User: The target is a LuxR C-terminal-related transcriptional regulator from Niveibacterium.

Target sequence: MHPACEVIATDTAPRAVLTAREQQVLNAVMRGERNREIAQALQISVKTVEHHRATLMRKAGARTAADLAARVLSGRLRIVTNKPVVT

Starting binder: SNPNSIQDQLAELFKRFFERVLRLLRRVAATGSTAGASPSQIRDLRSFYMMENGITDDDEIAGISNDEIARRILRSPALRELVRLYRRFFQ

Folding the sequences together gives this model.
């Protein structure tokens, strides 16, 4: 059996891939902004903000903000933001 | 493109947020009340509470007083998690 593994040795940390909106919502939450303020700033509905809050935590596999922060600060989780494709 | 990664920016936001929350909680533990807290301090406290409990709709907690929010945090494992994080990363 060949060592068919094309593992890139530099990319070993678990990753959470957020959309640009999910990243914007996370940043706003950490600044203490309320859902209505976030919704207004991003020109989306309050229900959409609620969805992004739930989804970003699920993608990160984190049950609490403290859990998420500890994993990011210790380097055990990388947050990566998807960039829109320019056509 | 390179030196101030999104990871580093997030780390700084987390540190600042948790420092603000812990400062308010220490005052409430000492005084028994959120009286005197600024609007921004209350928003931080409530945001922390929501995230620790998987709440995404701030209207769900609008009817809970600030003092009750603080009491719930102080008696929950969330406070121990916050103190642990502070000792690891903020000293």
């Amino acid at each position: 059996m060949h060592p068919a593994c094309e593992v890139i040795a530099t990319d070993t940390a678990p990753r959470a891939v957020l959309t640009a909106r999910e990243q914007q919502v996370l940043n706003a939450v950490m600044r203490g902004e309320r859902n209505r303020e976030i919704a207004q700033a991003l020109q989306i509905s309050v229900k959409t903000v609620e969805h992004h809050r739930a989804t970003l935590m699920r993608k990160a596999g984190a049950r609490t903000a403290a859990d998420l922060a500890a994993r990011v600060l210790s380097g055990r989780l990388r947050i990566v933001t998807n960039k829109p494709v320019v056509t | 493109s390179n030196p101030n990664s999104i990871q580093d920016q997030l780390a700084e936001l987390f540190k600042r947020f948790f420092e603000r929350v812990l400062r308010l909680l220490r005052r409430v533990a000492a005084t028994g009340s959120t009286a005197g807290a600024s609007p921004s301090q209350i928003r931080d406290l409530r945001s922390f509470y929501m995230m620790e409990n998987g709440i995404t709709d701030d209207d769900e907690i609008a009817g809970i007083s600030n003092d009750e929010i603080a009491r719930r945090i102080l008696r929950s494992p969330a406070l121990r998690e916050l103190v642990r994080l502070y000792r690891r990363f903020f000293q």

All structures and binding effects here are computed predictions, not measurements. What does D57S+F89G do to the binder?

Model: Predicted affinity is about the same, so the starting design remains the reference. Binder loop residue Asp57 sits near the like-charged target Glu50, whereas Ser57 hydrogen-bonds to it. In helix 4, Gly89 gives up the phenylalanine's contact with target Leu73 and Ser74. Gain and loss may cancel.

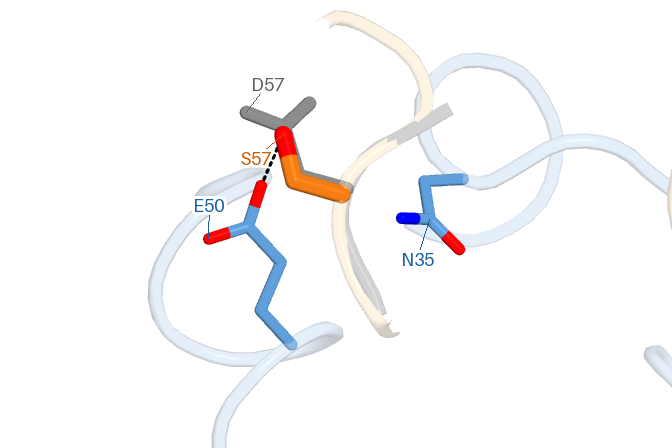
D57S beside target Asn35 and Glu50, with the old side chain gray, the new one orange and target residues blue. Here and below, any dashes link polar atoms that lie close in one sampled model; the text counts only contacts that most of the models share.

User: And F14M+I55Y+D57F?

Model: This mutant comes out behind in the prediction. In helix 1, Met14 keeps the phenylalanine's partners, target Met30, Leu68, Ala69 and Val72. In the binder loop, Tyr55 loses a faint touch on target Arg53, while Phe57 lies against target Val46, Lys47 and Glu50. Neighbouring loop contacts disappear, which may contribute.

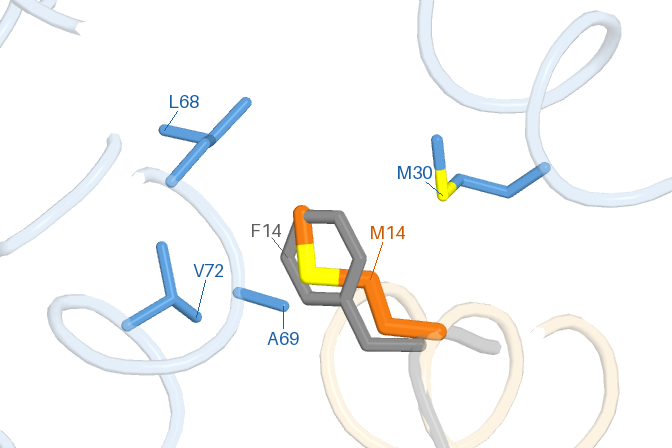
F14M among target Met30, Leu68, Ala69 and Val72.

User: What about F14S+F17Y+L85M?

Model: The modelled interaction gets much weaker. Binder Ser14 only grazes the hydrophobic patch that phenylalanine filled. That loss plausibly dominates, although binder Tyr17 adds target Gly32 and binder Met85 adds target Leu73.

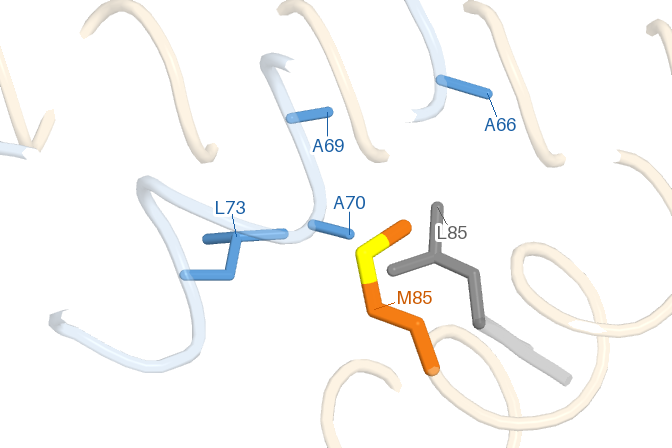
L85M near target Ala66, Ala69, Ala70 and Leu73.

User: How does Q7N+L10A fare?

Model: It comes out ahead in the prediction and becomes the reference. Both helix 1 side chains shorten. Binder Asn7 keeps the hydrogen bond to target Ile79's backbone but loses that to Leu77, and binder Ala10 retains target Leu26 while releasing Ile79. The binder shifts, bringing its Ile6 to target Gln23 and its Gln9 to target Asn27. This repositioning may explain the gain, but neither replacement is isolated.

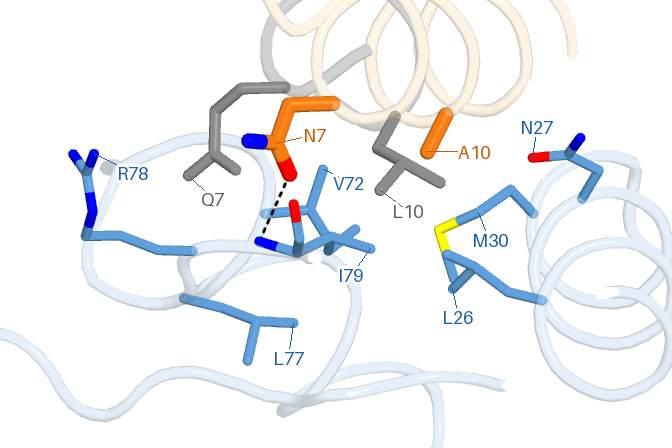
Q7N+L10A with target Leu26, Leu77, Arg78 and Ile79.

User: What does A11S+T56V do?

Model: The predicted effect is strongly negative. Binder Ala11 brushes target Val72 and Leu73, whereas serine hydrogen-bonds to target Ile79's backbone. Binder Val56 keeps target Arg53 and adds Asn35, Glu50 and Ala54. However, the binder moves and its Asn7 loses target Ile79, perhaps outweighing the additions.

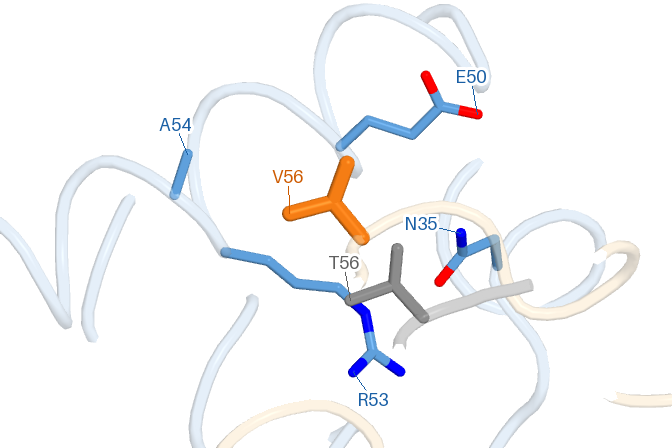
T56V with target Asn35, Glu50, Arg53 and Ala54.

User: And I6Y+T56W+F90Y?

Model: The prediction hardly moves, so the reference stays. Binder Tyr6 loses most of isoleucine's contact with target Gln23, Ile79 and Thr81, and binder Tyr90 leaves target Leu73. The larger binder Trp56 reaches target Val29 as well as Arg53, possibly compensating.

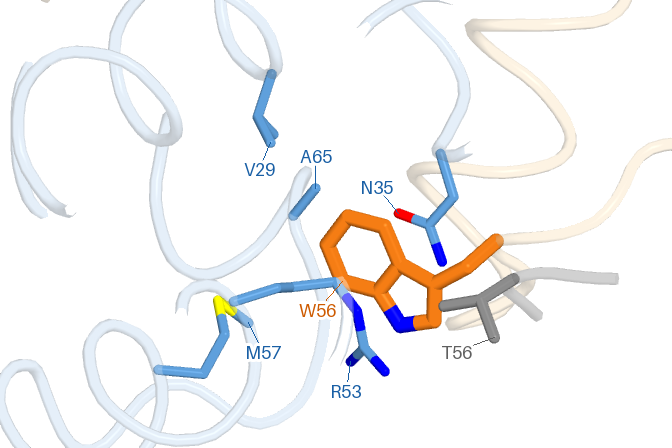
T56W near target Val29, Asn35 and Arg53.

User: What happens with L13F+R43Q+D58E?

Model: Predicted affinity is far lower. In the reference, binder Leu13 rests against target Asn27 and Arg31, binder Arg43 forms a salt bridge with target Glu37, and binder Asp58 pairs with target Arg34 and Arg36. The mutant cannot be placed reliably, so contacts cannot explain the drop.

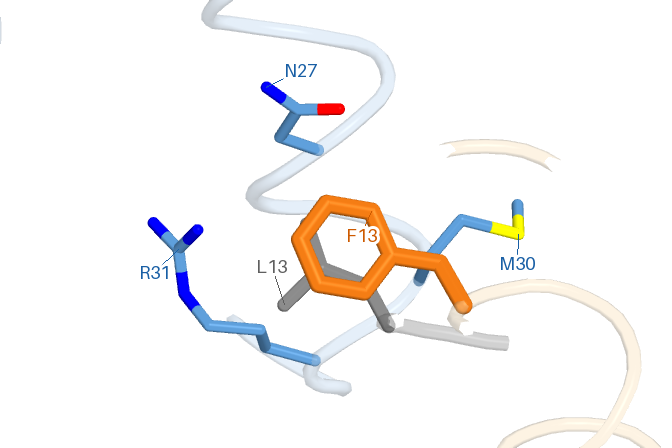
L13F with target Asn27, Met30 and Arg31.

User: How about L13F+M50F+F89R?

Model: It is predicted to weaken binding greatly. The binder repositions, with its Phe13 meeting target Val29, Met30, Ala65 and Ala66 instead of Asn27 and Arg31. Binder Phe50 loses target Arg34, and binder Arg89 trades target Ser74 for a glancing touch on Leu73. The ring at 13 may draw helix 1 out of place.

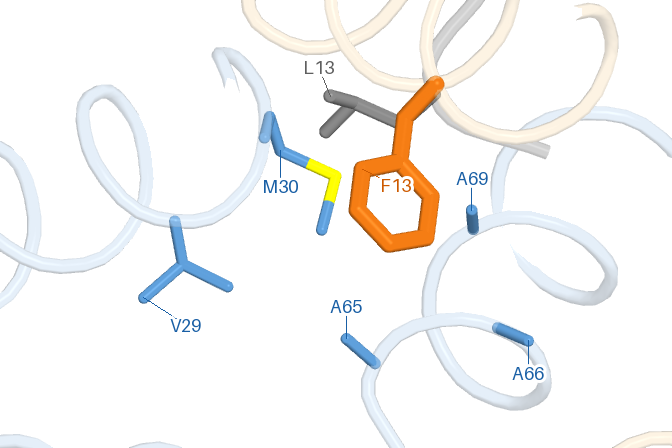
L13F near target Val29, Met30, Ala65 and Ala66, with the old binder overlaid on the new pose.

User: What is the effect of N7A+T56S?

Model: It comes out level in the prediction and is not kept. Binder Ala7 still touches target Ile79 without the hydrogen bond, and binder Ser56 leaves target Arg53, only skimming Asn35. Neither lost contact appears essential.

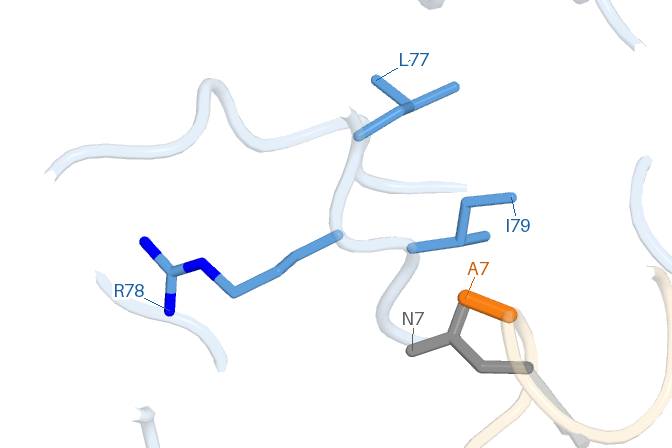
N7A beside target Leu77, Arg78 and Ile79.

User: And I6M+D58A?

Model: The modelled interaction is essentially unchanged, and the reference stands. Binder Met6 keeps target Gln23 and Ile79 but not Thr81. Binder Ala58 forfeits the salt bridges to target Arg34 and Arg36, suggesting that they contribute little.

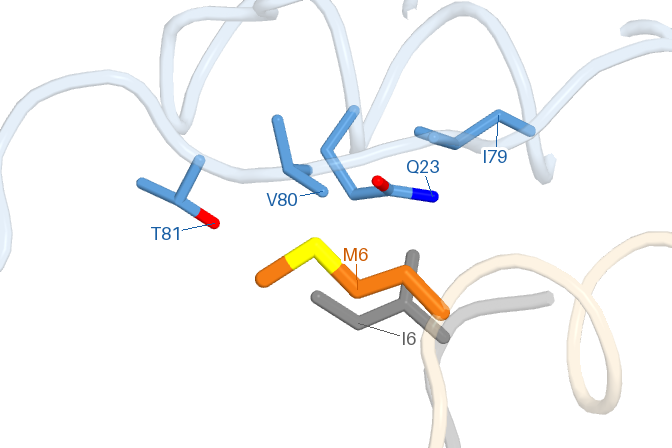
I6M with target Gln23, Ile79, Val80 and Thr81.

User: What does A10E+L13F do?

Model: Predicted affinity is lower. Binder Glu10 leaves target Leu26, hydrogen-bonds to Gln23 and leans on Ile79, while binder Phe13 adds target Met30. The binder shifts, shedding contacts made by its Ile6, Asn7 and Gln9. Either charge beside a hydrophobic surface or the ring's bulk could be responsible.

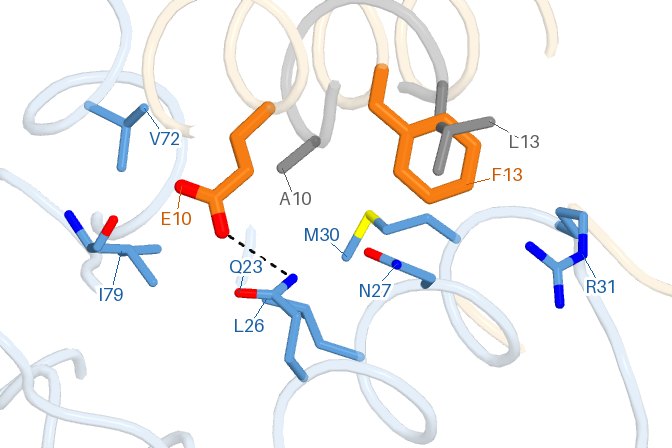
A10E+L13F with target Gln23, Leu26, Asn27, Met30 and Ile79.

User: How does A11Q+D58Y+R88W compare?

Model: It comes out far behind in the prediction. Binder Gln11 hydrogen-bonds to the backbone of target Val72, a residue alanine only brushes. Binder Tyr58 touches target Arg34 without salt bridges, and binder Trp88 finds target Pro3 where arginine had no stable partner. As with serine at 11, the binder moves and its Asn7 loses target Ile79, hinting that room there is limited.

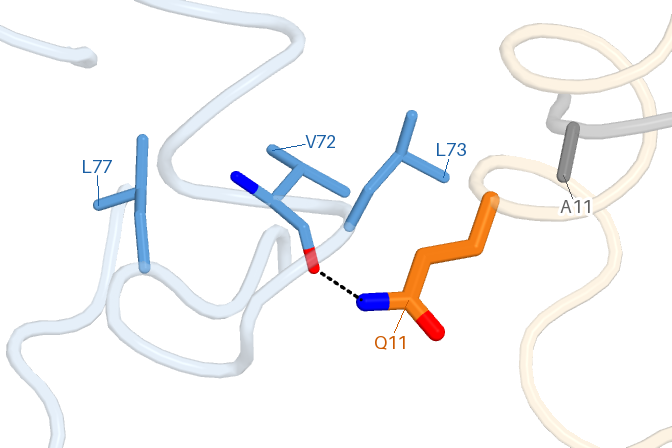
A11Q beside target Val72, Leu73 and Leu77.

User: What about R43I+E52D+F89L?

Model: The modelled interaction gets far weaker. In helix 2, Ile43 meets target Gly32 and Arg34 but loses the Glu37 salt bridge. Binder Asp52 turns a marginal contact into a hydrogen bond to target Ala65's backbone, and binder Leu89 swaps target Ser74 for Leu73. An accompanying shift strips contacts from the start of helix 1, which may be the cost.

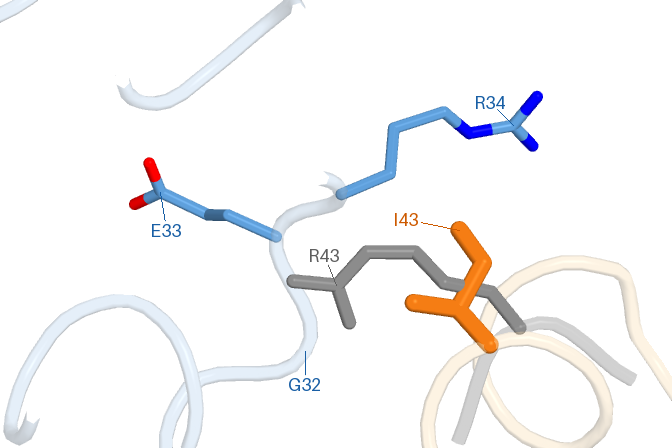
R43I near target Gly32, Glu33 and Arg34, with the old binder overlaid on the new pose.

User: And I6L+L13I?

Model: The predicted effect is neutral, leaving the reference in place. Both residues keep their partners, with binder Leu6 adding target Val80 and binder Ile13 adding target Met30. Similar aliphatic side chains seem interchangeable here.

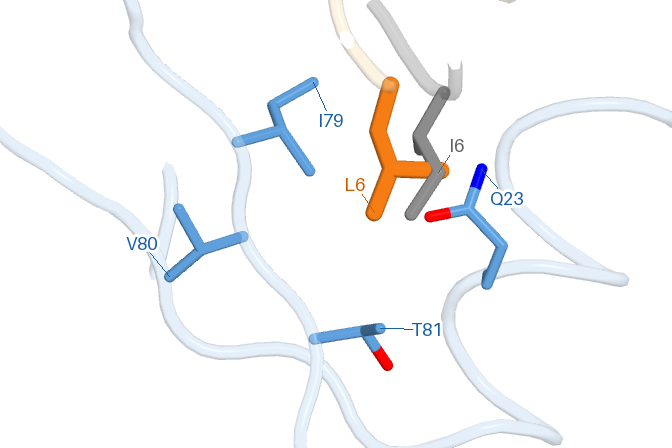
I6L with target Gln23, Ile79, Val80 and Thr81.

User: What comes of N4S+R43V+E52L?

Model: Predicted affinity holds steady, as does the reference. Binder Ser4 loses a faint contact with target Ile79, and binder Leu52, like glutamate, only skims target Thr64 and Ala66. Binder Val43 lacks the salt bridge to target Glu37, so that loss alone probably does not explain the drops with glutamine or isoleucine.

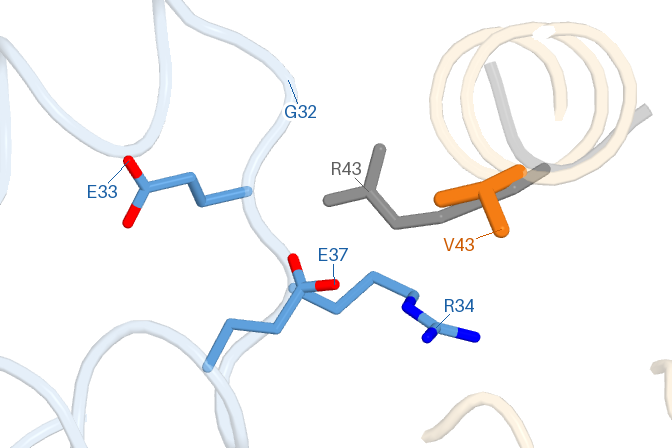
R43V near target Gly32, Glu33, Arg34 and Glu37.

User: How does A10L+K15R+F89R fare?

Model: It is predicted to strengthen binding and becomes the reference. Restored binder Leu10 reaches target Asn27 and Ile79 as well as Leu26. Binder Arg89 exchanges contact with target Ser74 for hydrogen bonds to the Val72 and Leu73 backbone, where carbonyls near a helix end can suit arginine. Binder position 15 has no stable partner before or after. Fuller packing and these bonds may both help, but neither is isolated, and F89R also appears in a mutant predicted to be far weaker.

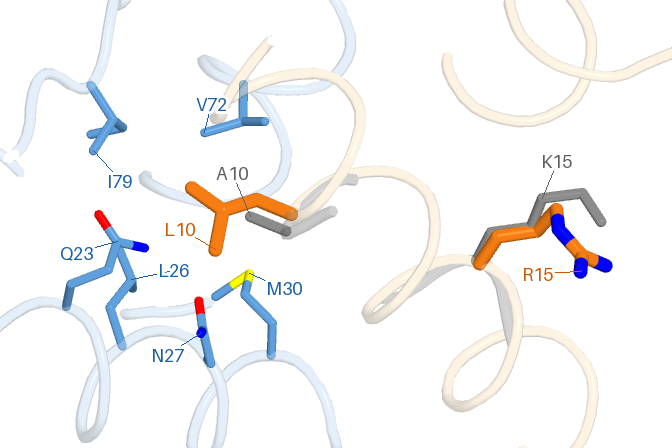
A10L+K15R with target Leu26, Asn27, Met30 and Ile79.

User: Which design is best overall?

Model: The one carrying Q7N+K15R+F89R relative to the start. Its predicted affinity is far higher than the starting binder's, and its interface is modelled with confidence.

Final binder: SNPNSINDQLAELFRRFFERVLRLLRRVAATGSTAGASPSQIRDLRSFYMMENGITDDDEIAGISNDEIARRILRSPALRELVRLYRRRFQ

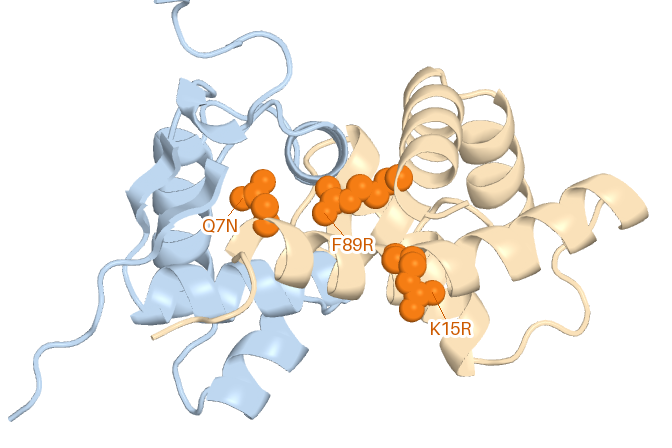
The final complex, with the target pale blue, the binder pale orange and the Q7N+K15R+F89R side chains as orange spheres.

User: What does this target want from a binder?

Model: The predictions favor a hydrophobic face on helix 1. Aliphatic side chains at binder positions 6, 10 and 13 cover target Ile79, Leu26 and Asn27, and binder Phe14 sits against target Met30, Ala69 and Leu73. Helix 4 adds its Leu82, Leu85 and Phe90 around target Ala70 and Leu73. Exposed target backbone suits hydrogen-bonding side chains such as binder Asn7 and Arg89, though alanine is tolerated at 7. The salt bridges from binder positions 43 and 58 appear dispensable.

The predictions argue against serine at binder position 14, phenylalanine at 13, larger polar residues at 11 and possibly glutamate at 10. These are inferences, since every mutant combines replacements. Across them, new contacts often fail to improve predicted binding when helix 1 loses its hold near target Gln23 and Ile79.